# Recognition of Fumarase D by an Antibody Fv

The target is Fumarase D from Enterobacterales: MSEKNEFAEGKVICNEIGGAVLEVLGHKREFSVKSLINVLQEAQQDGHNYGEEREKGMELAIKILQNFG

The starting antibody Fv is: VH: QVQLQESGPGLVKPSETLSLTCTVSGYTNFSLFWWGWIRQPPGKGLEWIGSIDGSRNTYYNPSLKTRVTISVDTSKNQFSLKLSSVTAADTAVYYCARGQQLVTLDPSIQTVVFFIWGQGTMVTVSS VL: QSALTQPPSASGSPGQSVTISCTGTSSDLGRNSLVSWYQQHPGKAPKLMIYEDSTRLSGVPDRFSGSKSGNTASLTVSGLQAEDEADYYCSSTLSGLVIVFGGGTKLTVL

The two are predicted to dock like this:
Amino acid sequence: MSEKNEFAEGKVICNEIGGAVLEVLGHKREFSVKSLINVLQEAQQDGHNYGEEREKGMELAIKILQNFG
Amino acid sequence: QVQLQESGPGLVKPSETLSLTCTVSGYTNFSLFWWGWIRQPPGKGLEWIGSIDGSRNTYYNPSLKTRVTISVDTSKNQFSLKLSSVTAADTAVYYCARGQQLVTLDPSIQTVVFFIWGQGTMVTVSS
Amino acid sequence: QSALTQPPSASGSPGQSVTISCTGTSSDLGRNSLVSWYQQHPGKAPKLMIYEDSTRLSGVPDRFSGSKSGNTASLTVSGLQAEDEADYYCSSTLSGLVIVFGGGTKLTVL
């Protein structure tokens, strides 16, 4: 895989995790890996069209977070 | 906004095959989700019929599995249910639903949950 | 396969709390199972309220809470309102990704 694709993929993953952190801090008191996964999974299931890039980023972010739980 | 709509004949004769289609509108990636069929006889509770996952693996209620086939046609944004050899006991409202096997922190724990449901369609099995 | 047993009905007055139980009948329901709860108003499709025993879906009011102890899950509705009158179903995932629903509980708001 190209170095450019890995770097772009990493940026999307960070954006999704960062957004989930902000959501948890803004709406929930408990901060945990489970809470971040829940936020991302609910976004996947809310019926909104996020586009392929964001949907893939959410998927990859969840996989990474699962490894730290 | 993703929406699911069931379609198919409302009346099916005994011993024939009940065939339903769920049309998915709005943007979705079939490979990311679980696709299920659930039914509800009049005045009764919910009964899961079966599901198909993003890799096209099928999972069926053991009490029905010899009669059930679930399939996906991604080119039409549809997934389908066929239930063979129907009787009056198969009279019910049939729902299609989108869900997911949730990611848990303990990989030995499996849970599937349905987040988006169709409106349901009534199917009557009668001579 | 285990069956999930719910009381067929429950009731309470506006402002009160009601708890609906969901009990497994086999050893497969317990700490290795997660329970979800669906609400169904008459003539409507079910709607997910709670998943993973106690996690409220975003947008579900705080007065809905879920818990599980041993082989029994509970949905508690506090501060009952007229719109809470509905059928409630528990659901769990068994071995082989077999999905089961409880028999349902009709909640009446008096």
């Amino acid at each position: 895989m190209s170095e450019k694709n890995e770097f772009a993929e990493g940026k999307v993953i960070c954006n999704e995790i960062g957004g989930a952190v902000l959501e948890v801090l803004g709406h929930k008191r408990e901060f945990s890996v489970k809470s971040l996964i829940n936020v991302l999974q609910e976004a996947q299931q809310d019926g909104h069209n996020y586009g392929e890039e964001r949907e893939k980023g959410m998927e990859l972010a969840i996989k990474i977070l699962q490894n730290f739980g | 906004q993703v929406q699911l709509q069931e379609s198919g004949p409302g009346l099916v004769k005994p011993s024939e095959t009940l065939s339903l289609t769920c049309t998915v509108s709005g943007y979705t990636n079939f490979s990311l989700f679980w696709w299920g069929w659930i039914r509800q006889p009049p005045g009764k509770g919910l009964e899961w019929i079966g599901s198909i996952d993003g890799s096209r693996n099928t999972y069926y209620n053991p009490s029905l599995k010899t009669r059930v086939t679930i399939s996906v046609d991604t080119s039409k944004n549809q997934f389908s249910l066929k239930l063979s050899s129907v009787t009056a006991a198969d009279t019910a409202v049939y729902y299609c639903a989108r869900g997911q096997q949730l990611v848990t922190l303990d990989p030995s724990i499996q849970t599937v949950v349905f987040f988006i449901w169709g409106q349901g369609t009534m199917v009557t099995v009668s001579s | 396969q285990s069956a999930l047993t719910q009381p067929p009905s429950a009731s309470g007055s506006p402002g009160q709390s009601v708890t609906i139980s969901c009990t497994g009948t086999s050893s497969d329901l317990g700490r290795n199972s997660l329970v979800s709860w669906y609400q169904q108003h008459p003539g409507k499709a079910p709607k997910l309220m709670i998943y993973e025993d106690s996690t409220r879906l975003s947008g579900v009011p705080d007065r809905f809470s879920g818990s599980k102890s041993g082989n029994t899950a509970s949905l508690t509705v506090s501060g009952l309102q007229a719109e809470d009158e509905a059928d409630y179903y528990c659901s769990s995932t068994l071995s082989g990704l077999v999905i089961v629903f409880g028999g349902g509980t009709k909640l009446t708001v008096l």

The site is mostly helical and rich in polar side chains. On the target, the heavy chain (HC) meets Q41, Q44, Q45, the loop at G47 and N49, the acidic E55 and E59, and a patch formed by I37, I62 and Q66. The light chain (LC) meets K34, N38 and E42. Antibody residues carry HC or LC and are numbered sequentially along each chain; residues without a prefix belong to the target.

All structures and outcomes here are computed rather than measured. Each mutant is built on, and compared with, the best design so far, called the template.

## Mutant 1

It seems from the prediction that HC L32->R/F33->H strongly favors binding. In CDR-H1, HC L32 merely rests against E59, whereas arginine forms salt bridges with E52 and E59 and lies along E55. HC H33 exchanges the phenyl ring's packing on Q44 and Q45 for a hydrogen bond to Q45. Elsewhere, LC T55 gains a hydrogen bond to K34, while HC R98 and HC Q100 lose theirs to the Q44 backbone and to Q45.

Both new side chains suit their polar surroundings, though their contributions cannot be separated. This mutant becomes the template.

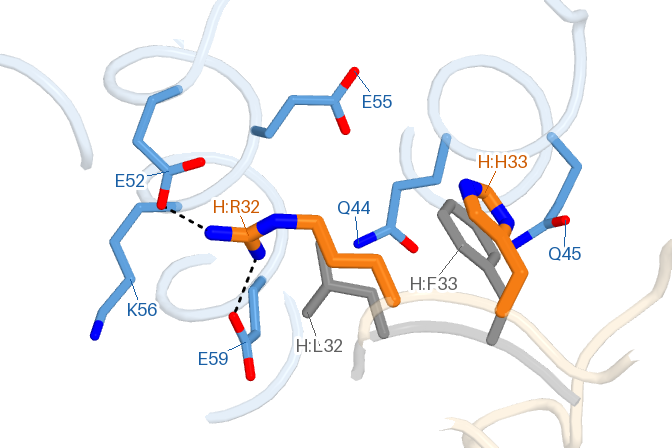
HC L32->R/F33->H with target Q44, Q45, E52, E55 and E59; in the close-ups, old side chains are gray, new ones orange and target residues blue. Only one of the repeated predictions is pictured each time, with dashes for its possible hydrogen bonds; the text follows the consensus of the predictions, so the two can differ.

## Mutant 2

HC Q101->E with LC T55->V renders the Fv a plainly stronger binder in the model. HC 101, in CDR-H3, has no persistent target contact as either residue. In CDR-L2, valine matches threonine's shape but lacks its hydroxyl, so it packs against N38 while giving up hydrogen bonds to K34 and N38. These contacts do not explain the gain. Both changes enter the template.

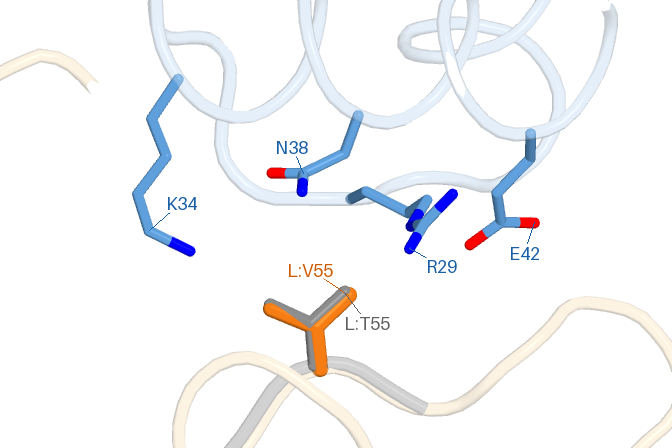
LC T55->V with target K34 and N38.

## Mutant 3

Adding HC L102->M and LC R31->S should make little difference to predicted binding. Methionine in CDR-H3 lies against Q41 as leucine does, and the neighboring HC V103 gains packing there. LC 31, in CDR-L1, has no lasting contact either way. Q41 apparently accepts either hydrophobic partner, and the template stays as it is.

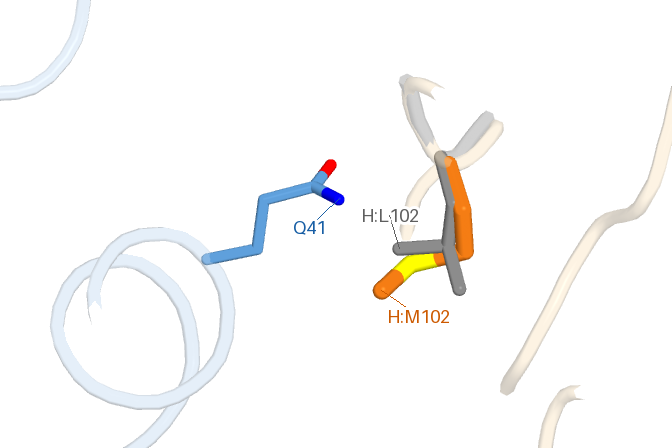
HC L102->M with target Q41.

## Mutant 4

Swapping in LC Y51->E/S58->R is expected to leave a far weaker binder. In the template, the framework residue LC Y51 covers N38 and E42 and hydrogen-bonds to E42, as does the backbone of LC S58 in CDR-L2. The mutant cannot be placed reliably on the target. Replacing the ring with a carboxylate near E42 plausibly causes repulsion, although the arginine may contribute.

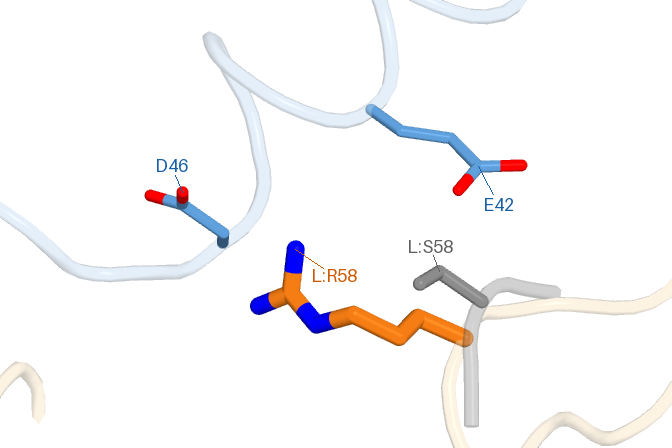
LC S58->R with target E42 and D46, the mutant laid onto the template's pose.

## Mutant 5

What HC R32->S/I116->G with LC L57->F does, basically, is cut predicted binding sharply. Serine cannot replace the salt bridges of HC R32. Glycine removes a CDR-H3 side chain that skims Q45, D46 and G47, and phenylalanine adds bulk where LC L57, in CDR-L2, meets E42. No dependable complex emerges, so the lost charge is only one suspect.

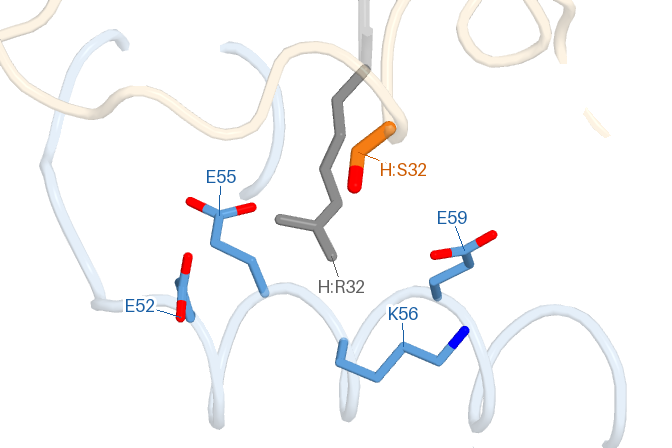
HC R32->S with target E52, E55 and E59.

## Mutant 6

Computed binding by the LC V55->T/L57->H mutant trails far behind the template's. The restored threonine only grazes N38, without its earlier hydrogen bonds, and histidine only grazes E42. The nonpolar pair may fit better against the hydrocarbon parts of these polar side chains.

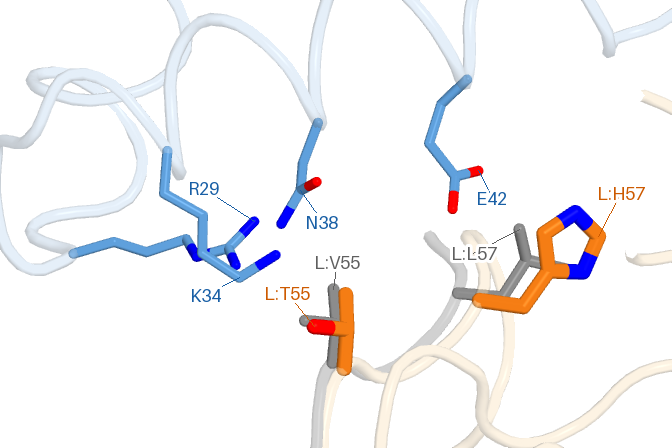
LC V55->T/L57->H with target N38 and E42.

## Mutant 7

It seems that HC T104->P with LC L57->K is highly unfavorable to modelled binding. Proline in CDR-H3 keeps the backbone hydrogen bond to Q66, and HC Q100 regains its bond to Q45. Lysine, despite its complementary charge, scarcely reaches E42, and LC V55 loses its packing on N38. A looser CDR-L2 is a plausible cause, though proline may also constrain its own loop.

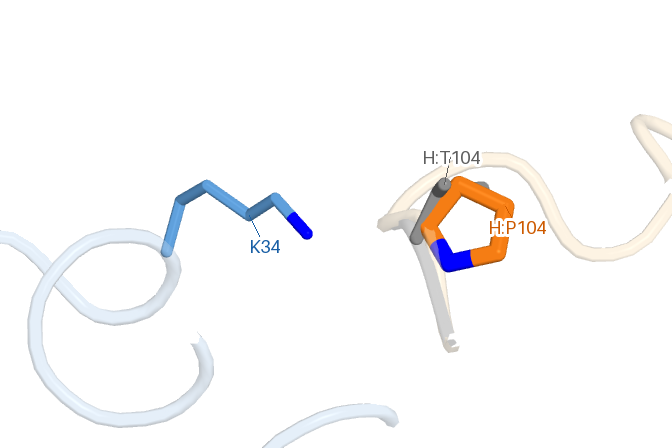
HC T104->P with target K34.

## Mutant 8

HC H33->Y/L102->I with LC S58->T renders the Fv much less potent at binding, by prediction. Tyrosine trades the hydrogen bond to Q45 for bonds to E55 and the Q44 backbone, and packs against Q44 and Q45. LC T58 adds a hydrogen bond to E42, and HC Y27, HC Q100 and HC V103 also gain contacts.

However, the β-branched isoleucine nearly loses Q41, and HC L105 leaves K34. These losses may matter, but the contacts do not readily explain so large a drop.

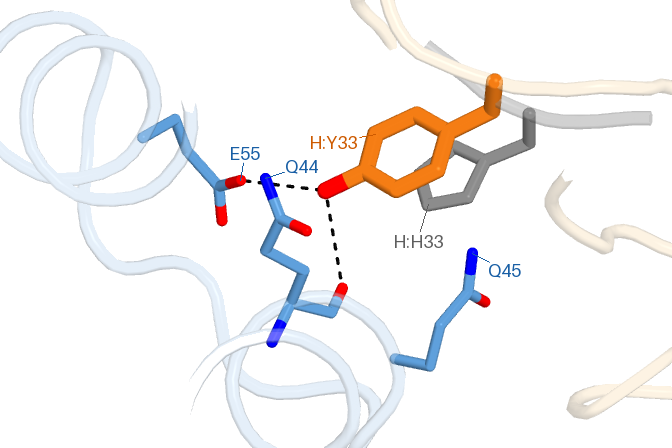
HC H33->Y with target Q44, Q45 and E55.

## Mutant 9

Adding HC R32->K/F115->L should make binding much weaker in the model. Lysine keeps the salt bridge to E59 but loses E52 and E55. Leucine in CDR-H3 still rests on Q45, as phenylalanine does; HC V103 gains packing on I37 and Q41, and LC V55 leaves N38. Arginine's broad guanidinium group may span the acidic patch better than an amine, though the smaller HC 115 could share the blame.

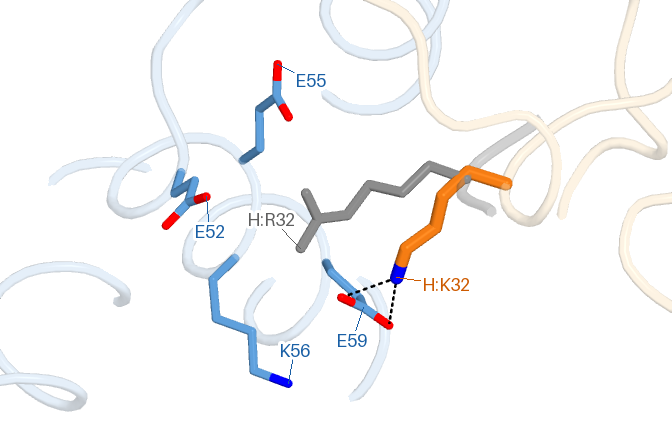
HC R32->K with target E52, E55 and E59.

## Mutant 10

Swapping in HC R32->L and LC V55->T, both starting residues, is predicted to leave a much poorer binder. Leucine forms no salt bridges and only brushes Q45, E55 and E59, while threonine has little contact with N38 and E42. The result supports the arginine and valine together, without ranking them.

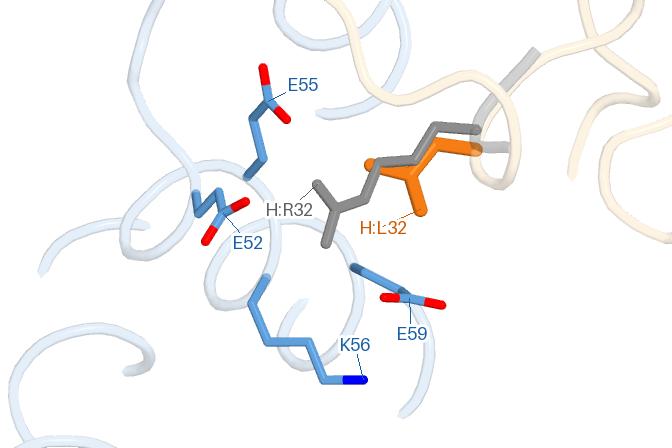
HC R32->L with target E52, E55 and E59.

## Mutant 11

What HC R98->E/F115->Q with LC Y51->H does is greatly reduce expected binding. In the template, HC R98 of CDR-H3 hydrogen-bonds to the Q45 backbone, a donor role that glutamate cannot fill. The other changes remove the ring on Q45 and shrink the one over N38 and E42. The model finds no convincing arrangement, and any of these changes could be responsible.

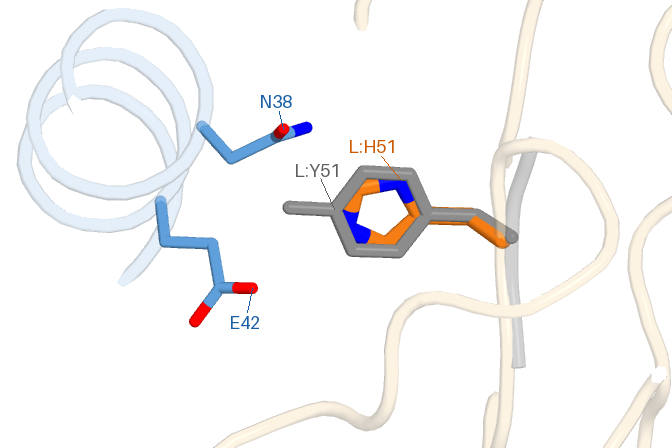
LC Y51->H with target N38 and E42, the mutant laid onto the template's pose.

## Mutant 12

Predicted binding by the LC E52->F/L57->F mutant falls well below the template's. LC E52, in CDR-L2, forms a salt bridge with K34 and a hydrogen bond to N38; phenylalanine offers only packing on N38. LC F57 still lies against E42, while HC R32 loses contact with E55. Leaving K34 without its counter-charge is a likely cost.

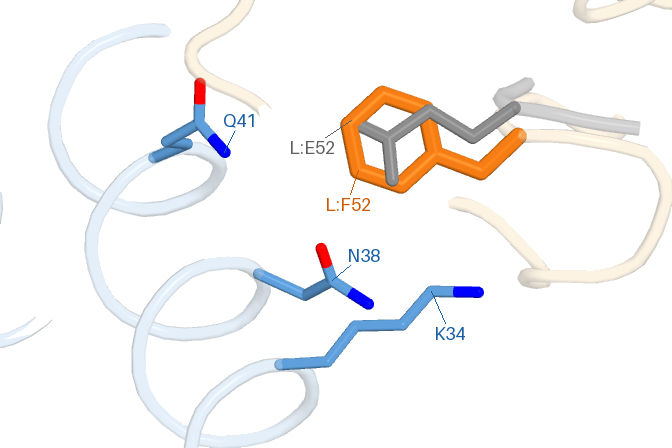
LC E52->F with target K34, N38 and Q41.

## Mutant 13

It seems that HC Y27->L/I116->V with LC E52->A is very unfavorable to computed binding. The changes remove the CDR-H1 ring that rests on N49, trim the peripheral HC 116, and delete the carboxylate that serves K34 and N38. The complex is too uncertain to show new contacts, but the result again fits a need for an acid opposite K34.

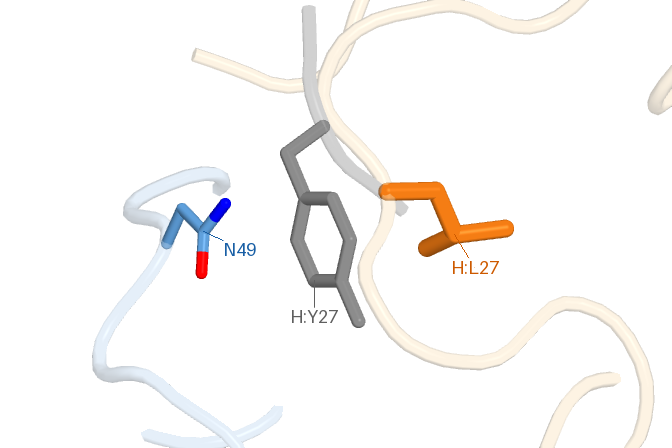
HC Y27->L with target N49.

## Mutant 14

HC Q100->A/L102->M with LC V98->R renders the Fv a plainly better binder in the prediction. Alanine and methionine preserve the CDR-H3 packing on Q45 and Q41, and LC 98, in CDR-L3, has no regular contact before or after. HC V103 gains a backbone hydrogen bond to K34 and packing on I37 and Q41, while HC T104 loses its bond to Q66 and LC V55 leaves N38.

A smaller HC 100 may let the loop settle differently. Methionine brings no gain in mutant 3, but no change is isolated here. All three enter the template.

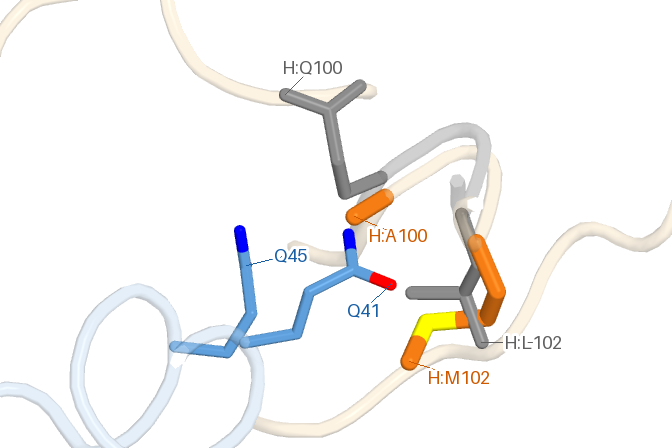
HC Q100->A/L102->M with target Q41 and Q45.

## Mutant 15

Adding HC Y27->L/M102->S should weaken modelled binding greatly. In this template, HC Y27 both rests on N49 and hydrogen-bonds to E52, a bond that leucine cannot make. Serine offers little surface to replace methionine against Q41. No binding mode is trustworthy, and either loss could account for that.

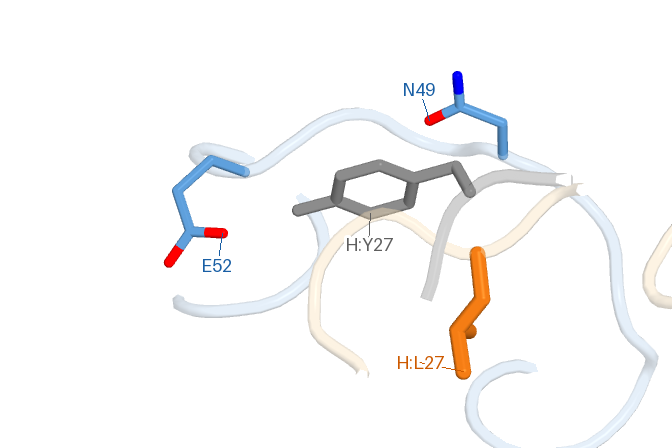
HC Y27->L with target N49 and E52, the mutant laid onto the template's pose.

## Mutant 16

Swapping in HC H33->N/A100->S and LC L57->K is expected to leave a far weaker binder. Asparagine keeps the hydrogen bond to Q45 and serine the packing there, but lysine again makes only glancing contact with E42. HC R32 loses E52 and E55, and HC V103 its bond to K34. Regained contacts with Q66 and N38 apparently do not compensate. Changes can thus keep their own contacts while their neighbors lose theirs.

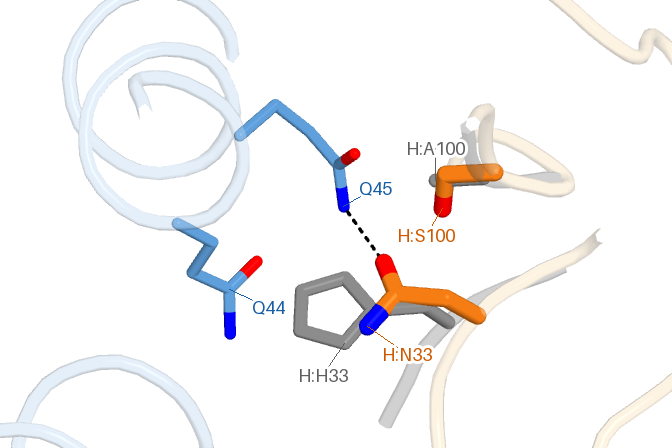
HC H33->N/A100->S with target Q44 and Q45.

## Mutant 17

What HC Y27->Q/R32->E/V103->T does, basically, is cause a steep fall in predicted binding. Glutamine removes the ring on N49, glutamate sets a negative charge against E52, E55 and E59, and threonine brings a hydroxyl to the partly hydrophobic patch of I37, Q41, I62 and Q66. The mutant has no reliable placement; repulsion is a likely cause, though not an isolated one.

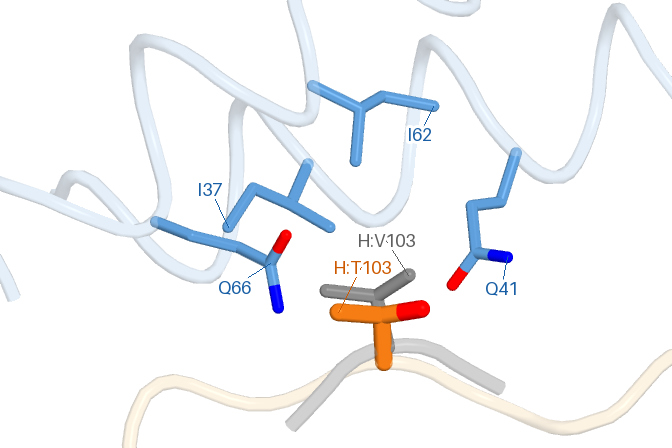
HC V103->T with target I37, Q41, I62 and Q66, the mutant laid onto the template's pose.

## Mutant 18

Computed binding by the HC R32->Q/T104->I/L105->A mutant plainly trails the template's. Glutamine retains a hydrogen bond to E59 but no salt bridges. In CDR-H3, isoleucine loses threonine's faint contact with K34 and Q66, and alanine keeps G69 but loses K34. A neutral donor seems only a partial substitute for arginine, although the loop changes may also cost.

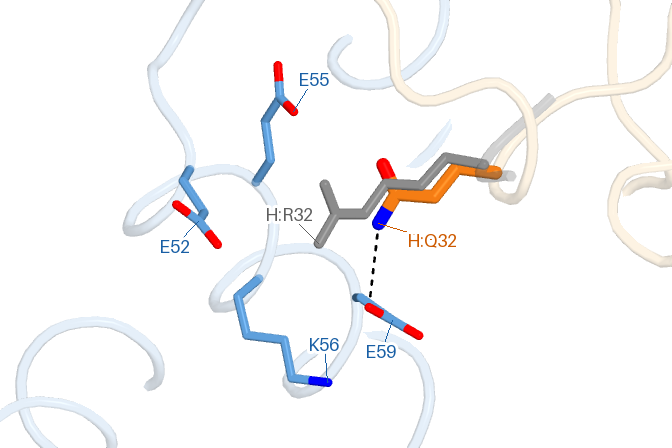
HC R32->Q with target E52, E55 and E59.

## What the target asks of a binder

The best design is mutant 14, which has a confidently modelled interface and is predicted to bind far better than the starting Fv. It carries HC L32->R/F33->H/Q100->A/Q101->E/L102->M and LC T55->V/V98->R.

Its sequence is: VH: QVQLQESGPGLVKPSETLSLTCTVSGYTNFSRHWWGWIRQPPGKGLEWIGSIDGSRNTYYNPSLKTRVTISVDTSKNQFSLKLSSVTAADTAVYYCARGAEMVTLDPSIQTVVFFIWGQGTMVTVSS VL: QSALTQPPSASGSPGQSVTISCTGTSSDLGRNSLVSWYQQHPGKAPKLMIYEDSVRLSGVPDRFSGSKSGNTASLTVSGLQAEDEADYYCSSTLSGLRIVFGGGTKLTVL

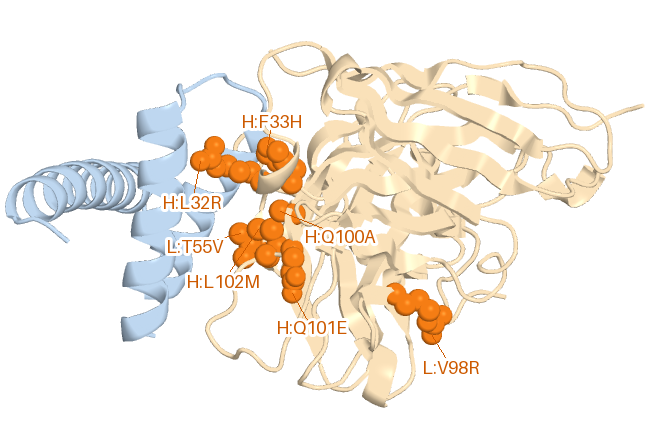
The final complex, with the target pale blue, the Fv pale orange and side chains that differ from the start as orange spheres.

Because every mutant combines changes, preferences at single positions are inferences. The predictions favor complementary charges: arginine at HC 32 against E52, E55 and E59, and glutamate at LC 52 against K34. They favor tyrosines at HC 27 and LC 51, which combine packing with hydrogen bonds to E52 and E42. Around Q45, they favor histidine at HC 33, arginine at HC 98, phenylalanine at HC 115 and room for alanine at HC 100.

Nonpolar packing completes the interface, with methionine or leucine at HC 102 on Q41, valine at HC 103 against I37 and I62, and leucines at HC 105 and LC 57 on K34 and E42. Valine is retained at LC 55, though it lacks a steady final contact. Backbone hydrogen bonds from HC V2 to G47 and LC S58 to E42 persist from the start.

The predictions disfavor acids facing the target's glutamates, loss of the aromatic rings, and replacement of LC L57, even by a lysine that might seem to suit E42. Added hydrogen bonds alone are no guarantee of better predicted binding.